Q: The target is a Rap1a immunity protein domain-containing protein from Comamonas: MKTFISILMLLACGAVAAQPAPKLNERLLRAALEDSLKDADSAKFKNIRYKPSEVGLWKMCGQVNAKNGYGAYSGFERFIGFAIKNQGEPLQYLVLSIGEAAESLCAKDGLN

The starting nanobody, numbered sequentially, is: EVQLVESGGGLVQAGGSLRLSCVASGINSNLNLMAWYRQPPGNERDWVATILRNYTFYADSVKGRFTVSRDNAKNTLYLQMNSLEPEDTATYYCWDYPRRIWGQGTLVTVSS

Computed backbone of the complex, before any changes:
């Protein structure tokens, strides 16, 4: 005699991995870099990558190139931070680091 | 209309402690992304600490001495400042990232 016990495990996967990142808004990203760059308004971006962290929160890596104190572009540097979409609030960016530390942390997360 | 009002500043001896408060009015959601900045006399405004949900980030100069926290029921952001040094003398401001508003500031003076 065999009782088939279908264990339907509701895998409540955290929704973190399922939520797509918001479309990049370069104006807001420049605003988040104003304290870190000499001329954030001149900033150019490439290779923007995301990793979900929590609902409405993505770790973010990318590269930025902005004019220095002499008005010249000197090359792309890695940055790391977050894209944040809290319920009822506008999209925000928070940049934590630019340069070697960011390059190392982004590589560790596979976001280079 | 959203307003931020800082309080708790004052004169304190080096090695002492203060707790600053920033009361937010007109915000109907949790205080999920906010910061403390400070402006030393005759200098530009410097970043001190940021709170992002349950994450906290600190400038190197205050790490281990200052703690940012909040009480969402009171719509209040806090900065606990311990082991104060004369170099911590500044007007302290809170900043709300999503709404891009500053408080009016509270003066902290640390004497030798």
């Amino acid at each position: 005699m065999k009782t088939f016990i279908s264990i339907l495990m509701l895998l409540a996967c955290g929704a973190v991995a399922a939520q797509p990142a918001p479309k990049l808004n370069e104006r807001l990203l420049r605003a988040a870099l104003e304290d870190s760059l000499k001329d954030a308004d001149s900033a150019k971006f490439k290779n923007i990558r995301y990793k979900p962290s929590e609902v409405g929160l993505w770790k973010m890596c990318g590269q930025v190139n902005a004019k220095n104190g002499y008005g010249a572009y000197s090359g792309f540097e890695r940055f790391i931070g977050f894209a944040i979409k809290n319920q009822g609030e506008p999209l925000q960016y928070l940049v934590l680091s630019i340069g070697e530390a960011a390059e190392s942390l982004c590589a560790k997360d596979g976001l280079n | 209309e959203v307003q931020l009002v800082e309080s708790g500043g004052g004169l304190v001896q080096a090695g002492g402690s203060l707790r600053l408060s920033c009361v937010a009015s007109g915000i109907n959601s949790n205080l999920n992304l906010m910061a403390w900045y400070r402006q030393p006399p005759g200098n530009e405004r410097d970043w001190v600490a940021t709170i992002l949900r349950n994450y906290t980030f600190y400038a190197d100069s205050v790490k281990g001495r200052f703690t940012v926290s909040r009480d969402n029921a009171k719509n209040t952001l806090y900065l606990q400042m311990n082991s104060l040094e004369p170099e911590d003398t500044a007007t302290y401001y809170c900043w709300d990232y999503p709404r891009r508003i500053w408080g009016q500031g509270t003066l902290v003076t640390v004497s030798s």

A: Every structure and outcome here comes from computer prediction, with nothing measured in a lab.

Q: Suppose the binder gets L to F at position 52, in CDR2. What happens to binding?

A: It is predicted to weaken sharply. L52 rests against the target's L57, F82 and I84, and with phenylalanine no reliable complex emerges. The ring is probably too bulky for this hydrophobic patch.

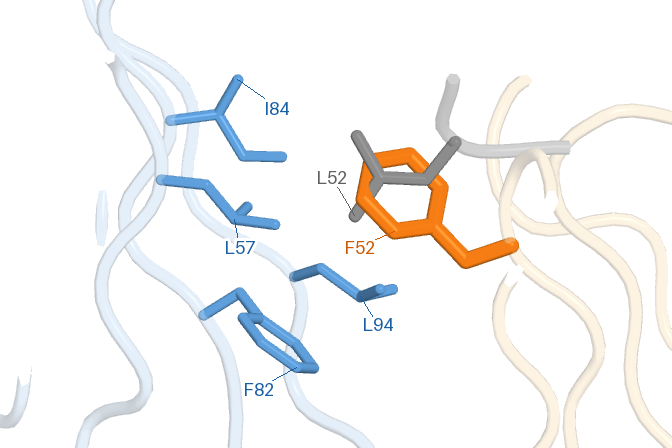
L to F at position 52 near target L57, F82 and I84, with the old side chain gray, the new one orange and target residues blue. In every panel, a dashed line is a polar contact in that particular model; the description keeps to bonds found in a majority of the models.

Q: So if I introduce Y to W at position 97, in CDR3, does binding go down?

A: Yes, predicted binding drops steeply. Y97 lies against target L94, while the tryptophan variant finds no convincing pose. Its double ring may not fit there.

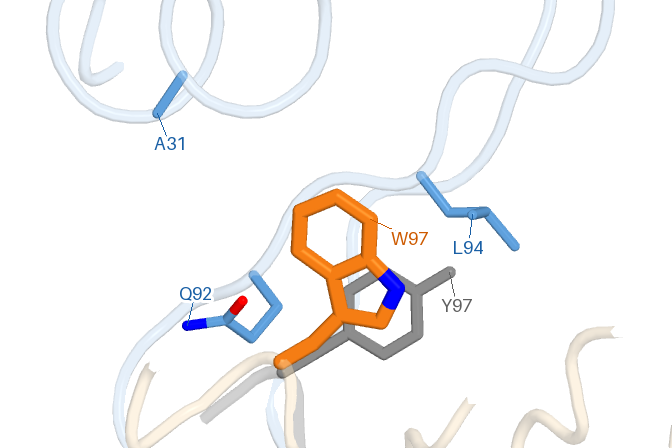
Y to W at position 97, overlaid on the earlier pose near target Q92 and L94.

Q: Would T to E at position 50 with R to L at position 53, both in CDR2, be worth keeping?

A: No, modelled binding declines greatly, and the placement becomes uncertain. T50 touches target L94. R53 forms a salt bridge with target E54 and hydrogen bonds to N86 and the backbone of V55 and G56. Leucine cannot make those bonds, and glutamate brings charge to a greasy surface, so either could be responsible.

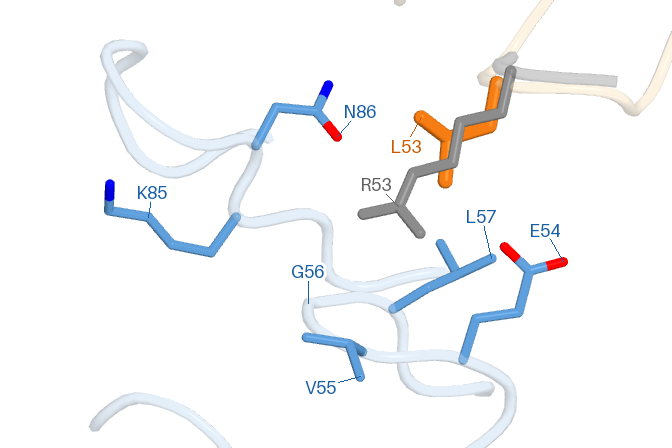
R to L at position 53, overlaid on the earlier pose near target E54 and N86.

Q: Suppose we combine L to H at position 33, in CDR1, with R to I at position 99, in CDR3. What happens?

A: Binding would probably weaken. The binder shifts, and position 33 trades target Q92 for L94. Isoleucine loses R99's salt bridge to target E89, and the binder's Y37 loses its hydrogen bond to target D35. The two replacements' effects cannot be separated.

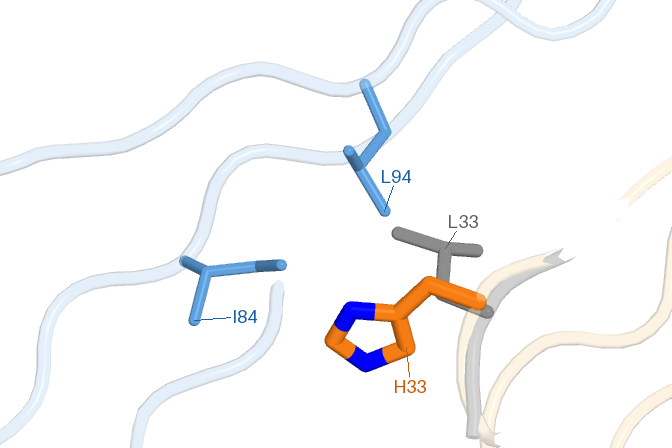
L to H at position 33 in the new pose, near target I84 and L94.

Q: If I introduce F to Y at position 57, in CDR2, does binding go down?

A: Yes, by a wide margin in the prediction. F57 sits against target F82, L94 and L96. In a shifted pose, tyrosine keeps F82 and L96 but exchanges L94 for K59. The added hydroxyl may be awkward on this largely nonpolar surface.

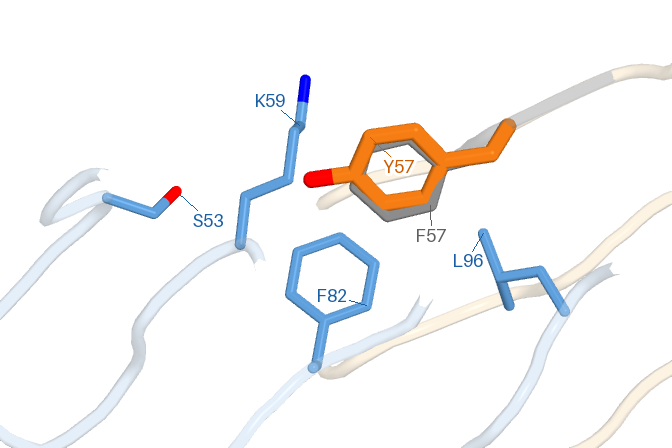
F to Y at position 57 in the new pose, near target K59, F82 and L96.

Q: Would R to K at position 53 be worth adopting?

A: No, computed binding falls heavily, with no dependable pose. Lysine keeps the charge, but this arrangement seems to need arginine's branched tip, which bonds to target E54, N86 and the nearby backbone at once.

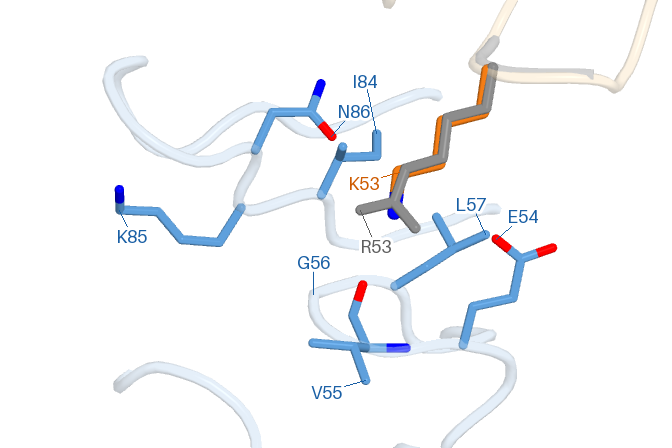
R to K at position 53, overlaid on the earlier pose near target E54, V55, G56 and N86.

Q: Suppose we pair Y to T at position 55, in CDR2, with P to S at position 98, in CDR3. What happens?

A: Binding is expected to weaken. Threonine keeps the hydrogen bond to target E54 but loses the ring's packing against E54 and L57. P98 lies against target E89 and P90, whereas serine only grazes Q92. The binder also moves, and neither replacement can be singled out.

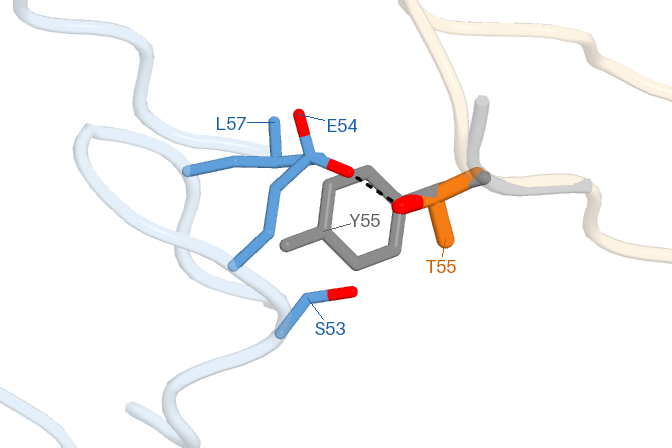
Y to T at position 55 in the new pose, near target S53, E54 and L57.

Q: If I introduce R to V at position 53 and R to S at position 99, does binding go down?

A: Yes, the predicted drop is large, and no trustworthy pose remains. The pair removes the salt bridges to target E54 and E89, plausibly leaving too little to orient the binder.

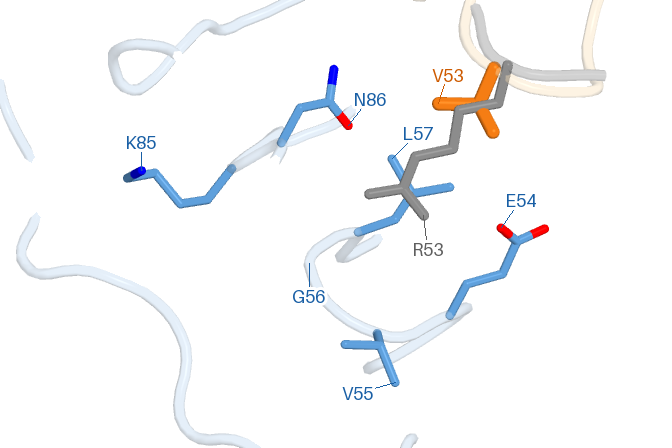
R to V at position 53, overlaid on the earlier pose near target E54 and N86.

Q: Would P to F at position 98 be worth keeping?

A: No, modelled binding is far weaker, with no clear placement. Proline fits against target E89 and P90 and restrains the CDR3 backbone. Phenylalanine may crowd that spot or alter the loop's shape.

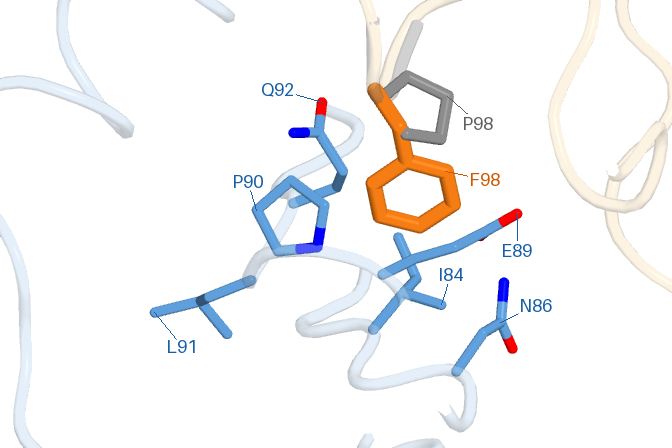
P to F at position 98, overlaid on the earlier pose near target E89, P90 and Q92.

Q: Suppose F to M at position 57 is introduced. What happens?

A: Binding would likely improve, and this variant becomes the running best. Methionine keeps target F82 and exchanges L94 and L96 for K59 and L105. The binder shifts: its L33 moves from target Q92 to I84, its Y37 bonds to the backbone of target L96 instead of D35, and its W47 settles against that same leucine. Tyrosine also shifted the pose, so movement alone cannot explain the gain. A flexible, nonpolar chain may simply fit better than a ring.

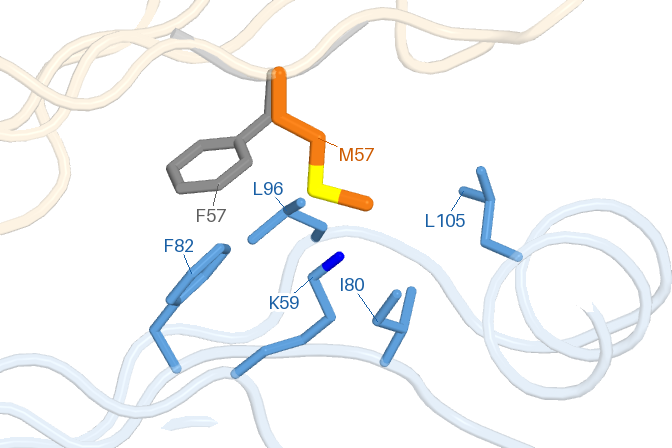
F to M at position 57 in the new pose, near target K59, F82 and L105.

Q: With M57 in place, if I introduce Y to S at position 58, in CDR2, does binding go down?

A: No, it holds steady in the prediction. Either side chain only brushes target L105, so the ring probably contributes little. The binder's D60 gains contact with target K108 without clear benefit, and Y58 stays.

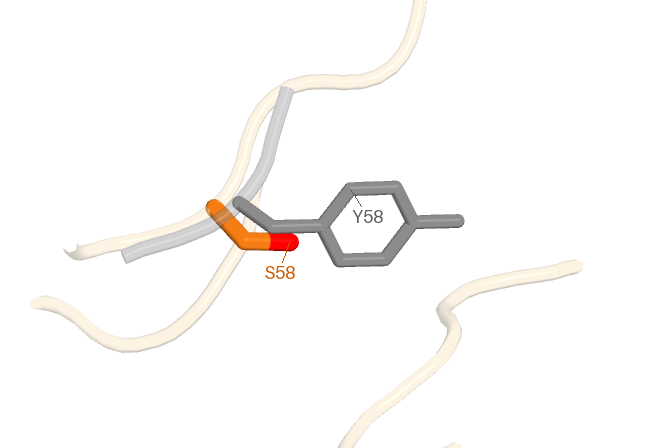
Y to S at position 58, with no target residue close enough to draw.

Q: Would L to K at position 52 be worth adopting?

A: No, predicted binding declines severely, and the complex becomes uncertain. L52 now nestles against target L57, F82 and L94, where burying a charge would presumably be costly.

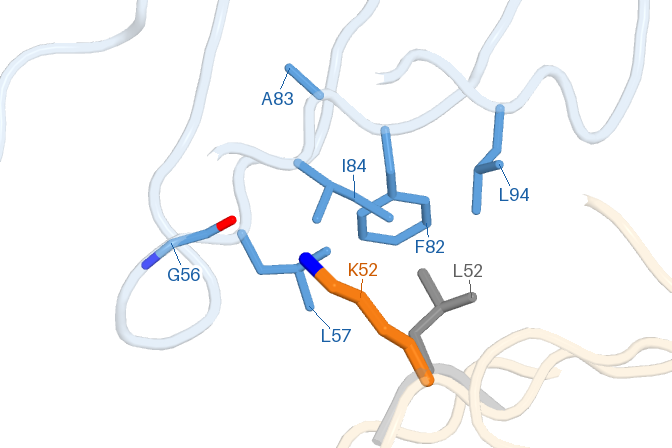
L to K at position 52, overlaid on the earlier pose near target L57, F82 and L94.

Q: Suppose we make Y to F at position 97. What happens?

A: Binding is predicted to improve, so F97 joins M57 in the running best. The ring keeps target L94 and also reaches L96. Dropping the hydroxyl probably lets it sit more comfortably against these leucines, without tryptophan's bulk.

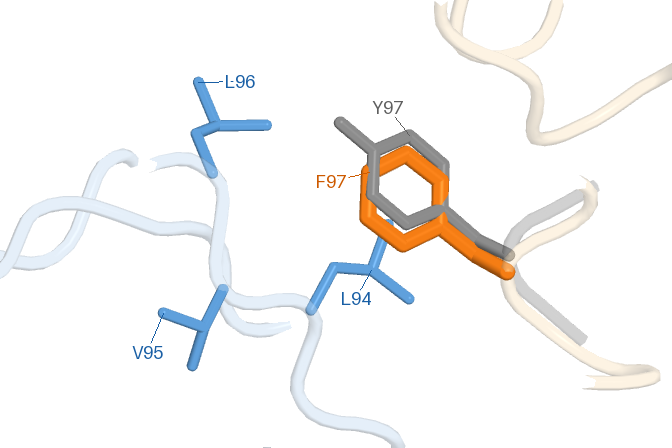
Y to F at position 97, near target L94, V95 and L96.

Q: If I introduce W to S at position 95 and R to H at position 100, both in CDR3, does binding go down?

A: Yes, computed binding drops sharply. W95 leans on target D35, while serine makes no lasting contact. R100 forms salt bridges with target E34 and D35. Histidine, usually uncharged, touches A32 and hydrogen bonds to D35 but loses those bridges. Either loss could matter.

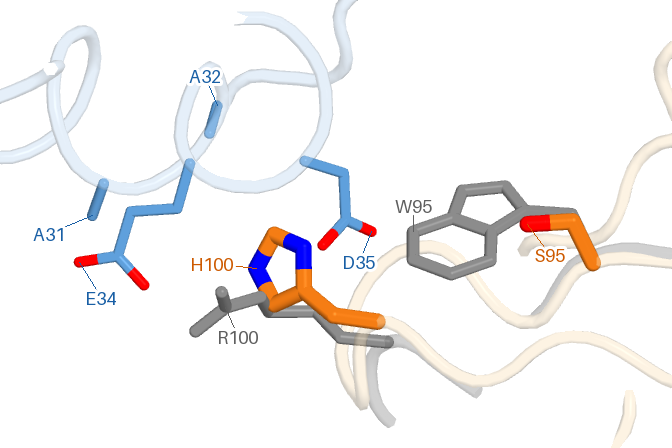
W to S at position 95 and R to H at position 100, near target E34 and D35.

Q: Would Y to W at position 55 be worth keeping?

A: No, modelled binding is much weaker. Tryptophan retains tyrosine's contacts with target S53, L57 and F82 and adds K59, so the contacts do not explain the decline. Its size may strain the fit.

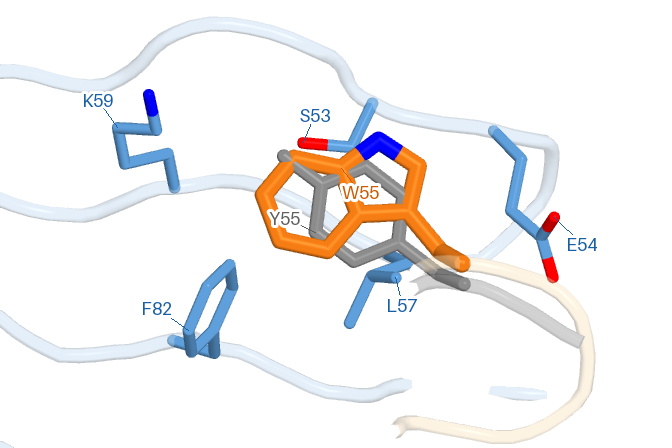
Y to W at position 55, near target S53, L57, K59 and F82.

Q: Suppose R to L at position 53 goes into the running best by itself. What happens?

A: Binding would probably weaken. Here R53 holds just a hydrogen bond to target N86, and leucine has no stable contact. A nonpolar side chain seems ill suited to this polar edge.

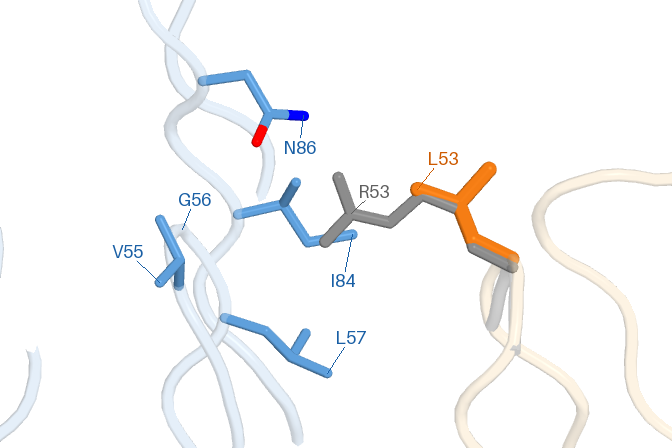
R to L at position 53, near target V55, G56 and N86.

Q: And if I introduce R to K at position 53 in this design, does binding go down?

A: No, predicted binding barely changes, and R53 stays. Lysine also loses the bond to target N86, so its length or charge may be what sets it apart from leucine. The same replacement was very damaging in the starting design, probably because arginine was doing more there.

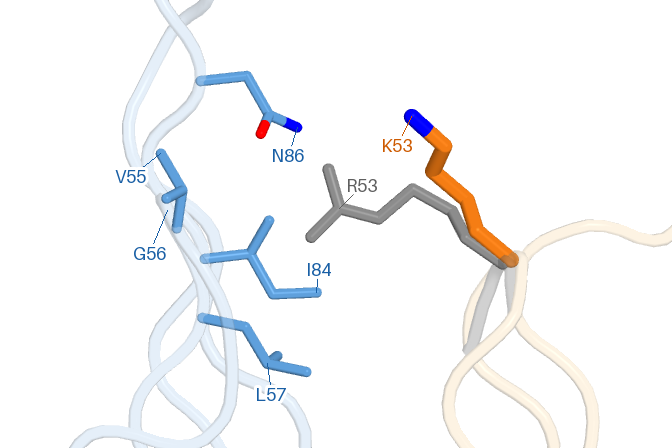
R to K at position 53, near target V55, G56 and N86.

Q: Would N to G at position 54, in CDR2, be worth adopting?

A: Not especially; computed binding is about the same. Both residues only skim target E54, suggesting that the side chain matters little. The binder's D60 again picks up target K108, but the running best is unchanged.

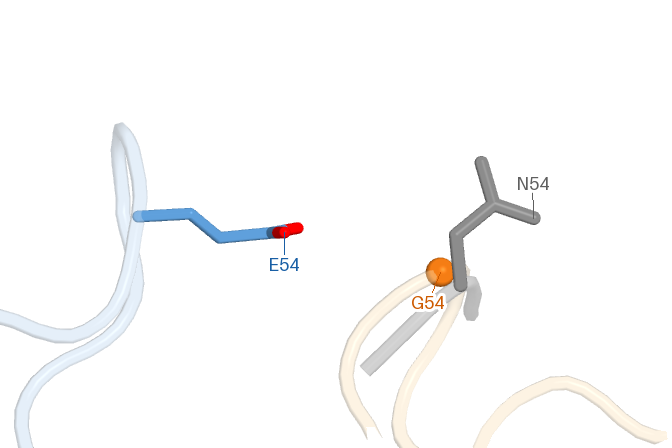
N to G at position 54, near target E54.

Q: Suppose we combine L to V at position 52 with Y to T at position 55. What happens?

A: Binding would likely improve, and both are carried forward. Valine keeps leucine's contacts with target L57, F82 and L94. Threonine gives up L57, stays against F82 and hydrogen bonds to target S53 and E54. The backbones of binder N54 and T55 also bond to E54, and the binder's M57 reaches target I80. Smaller side chains may let CDR2 draw closer. Neither earns the credit alone, and T55 was earlier part of a variant predicted to be weaker, so context may matter.

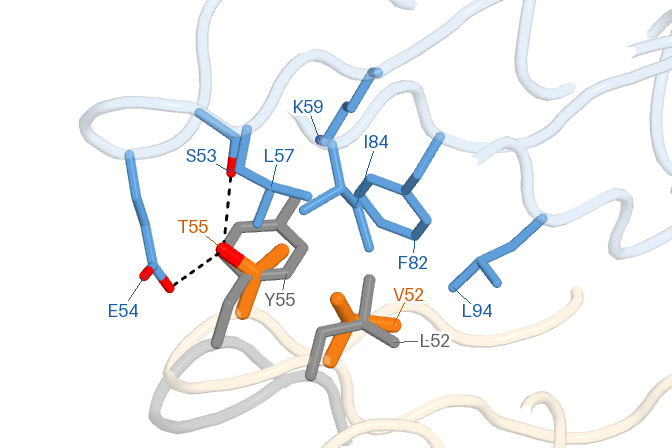
L to V at position 52 and Y to T at position 55, near target S53, E54, L57 and F82.

Q: Which design is best overall?

A: The one with V52, T55, M57 and F97, which has a confidently modelled interface and is predicted to bind far better than the start: EVQLVESGGGLVQAGGSLRLSCVASGINSNLNLMAWYRQPPGNERDWVATIVRNTTMYADSVKGRFTVSRDNAKNTLYLQMNSLEPEDTATYYCWDFPRRIWGQGTLVTVSS

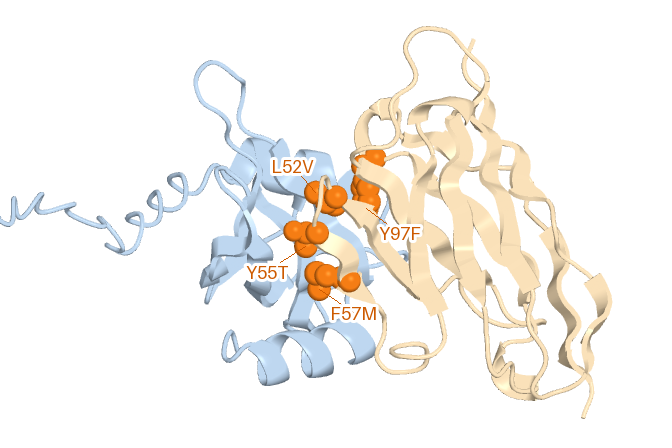
The final complex, with the target pale blue, the binder pale orange and side chains that differ from the start as orange spheres.

Q: What does this target want from a binder?

A: The predictions favor well-fitted nonpolar side chains over the target's strand residues L57, F82, L94 and L96. On the binder, that means a compact aliphatic residue at 52, flexible methionine at 57 and phenylalanine at 97, supported by L33, W47 and T50, with Y37 bonding to the target's backbone.

Around that patch, they favor polar partners: T55, alongside V52, for target S53 and E54, a long positive residue at 53 near target E54 and N86, and W95 with R100 at target E34 and D35. The binder's D60 also pairs with target S104 and K108, though no variant tests it. Binder positions 54 and 58 appear tolerant.

They argue against a ring or a charge at 52, tryptophan at 55 or 97, tyrosine at 57, leucine at 53 and, at least in the starting pose, phenylalanine at 98.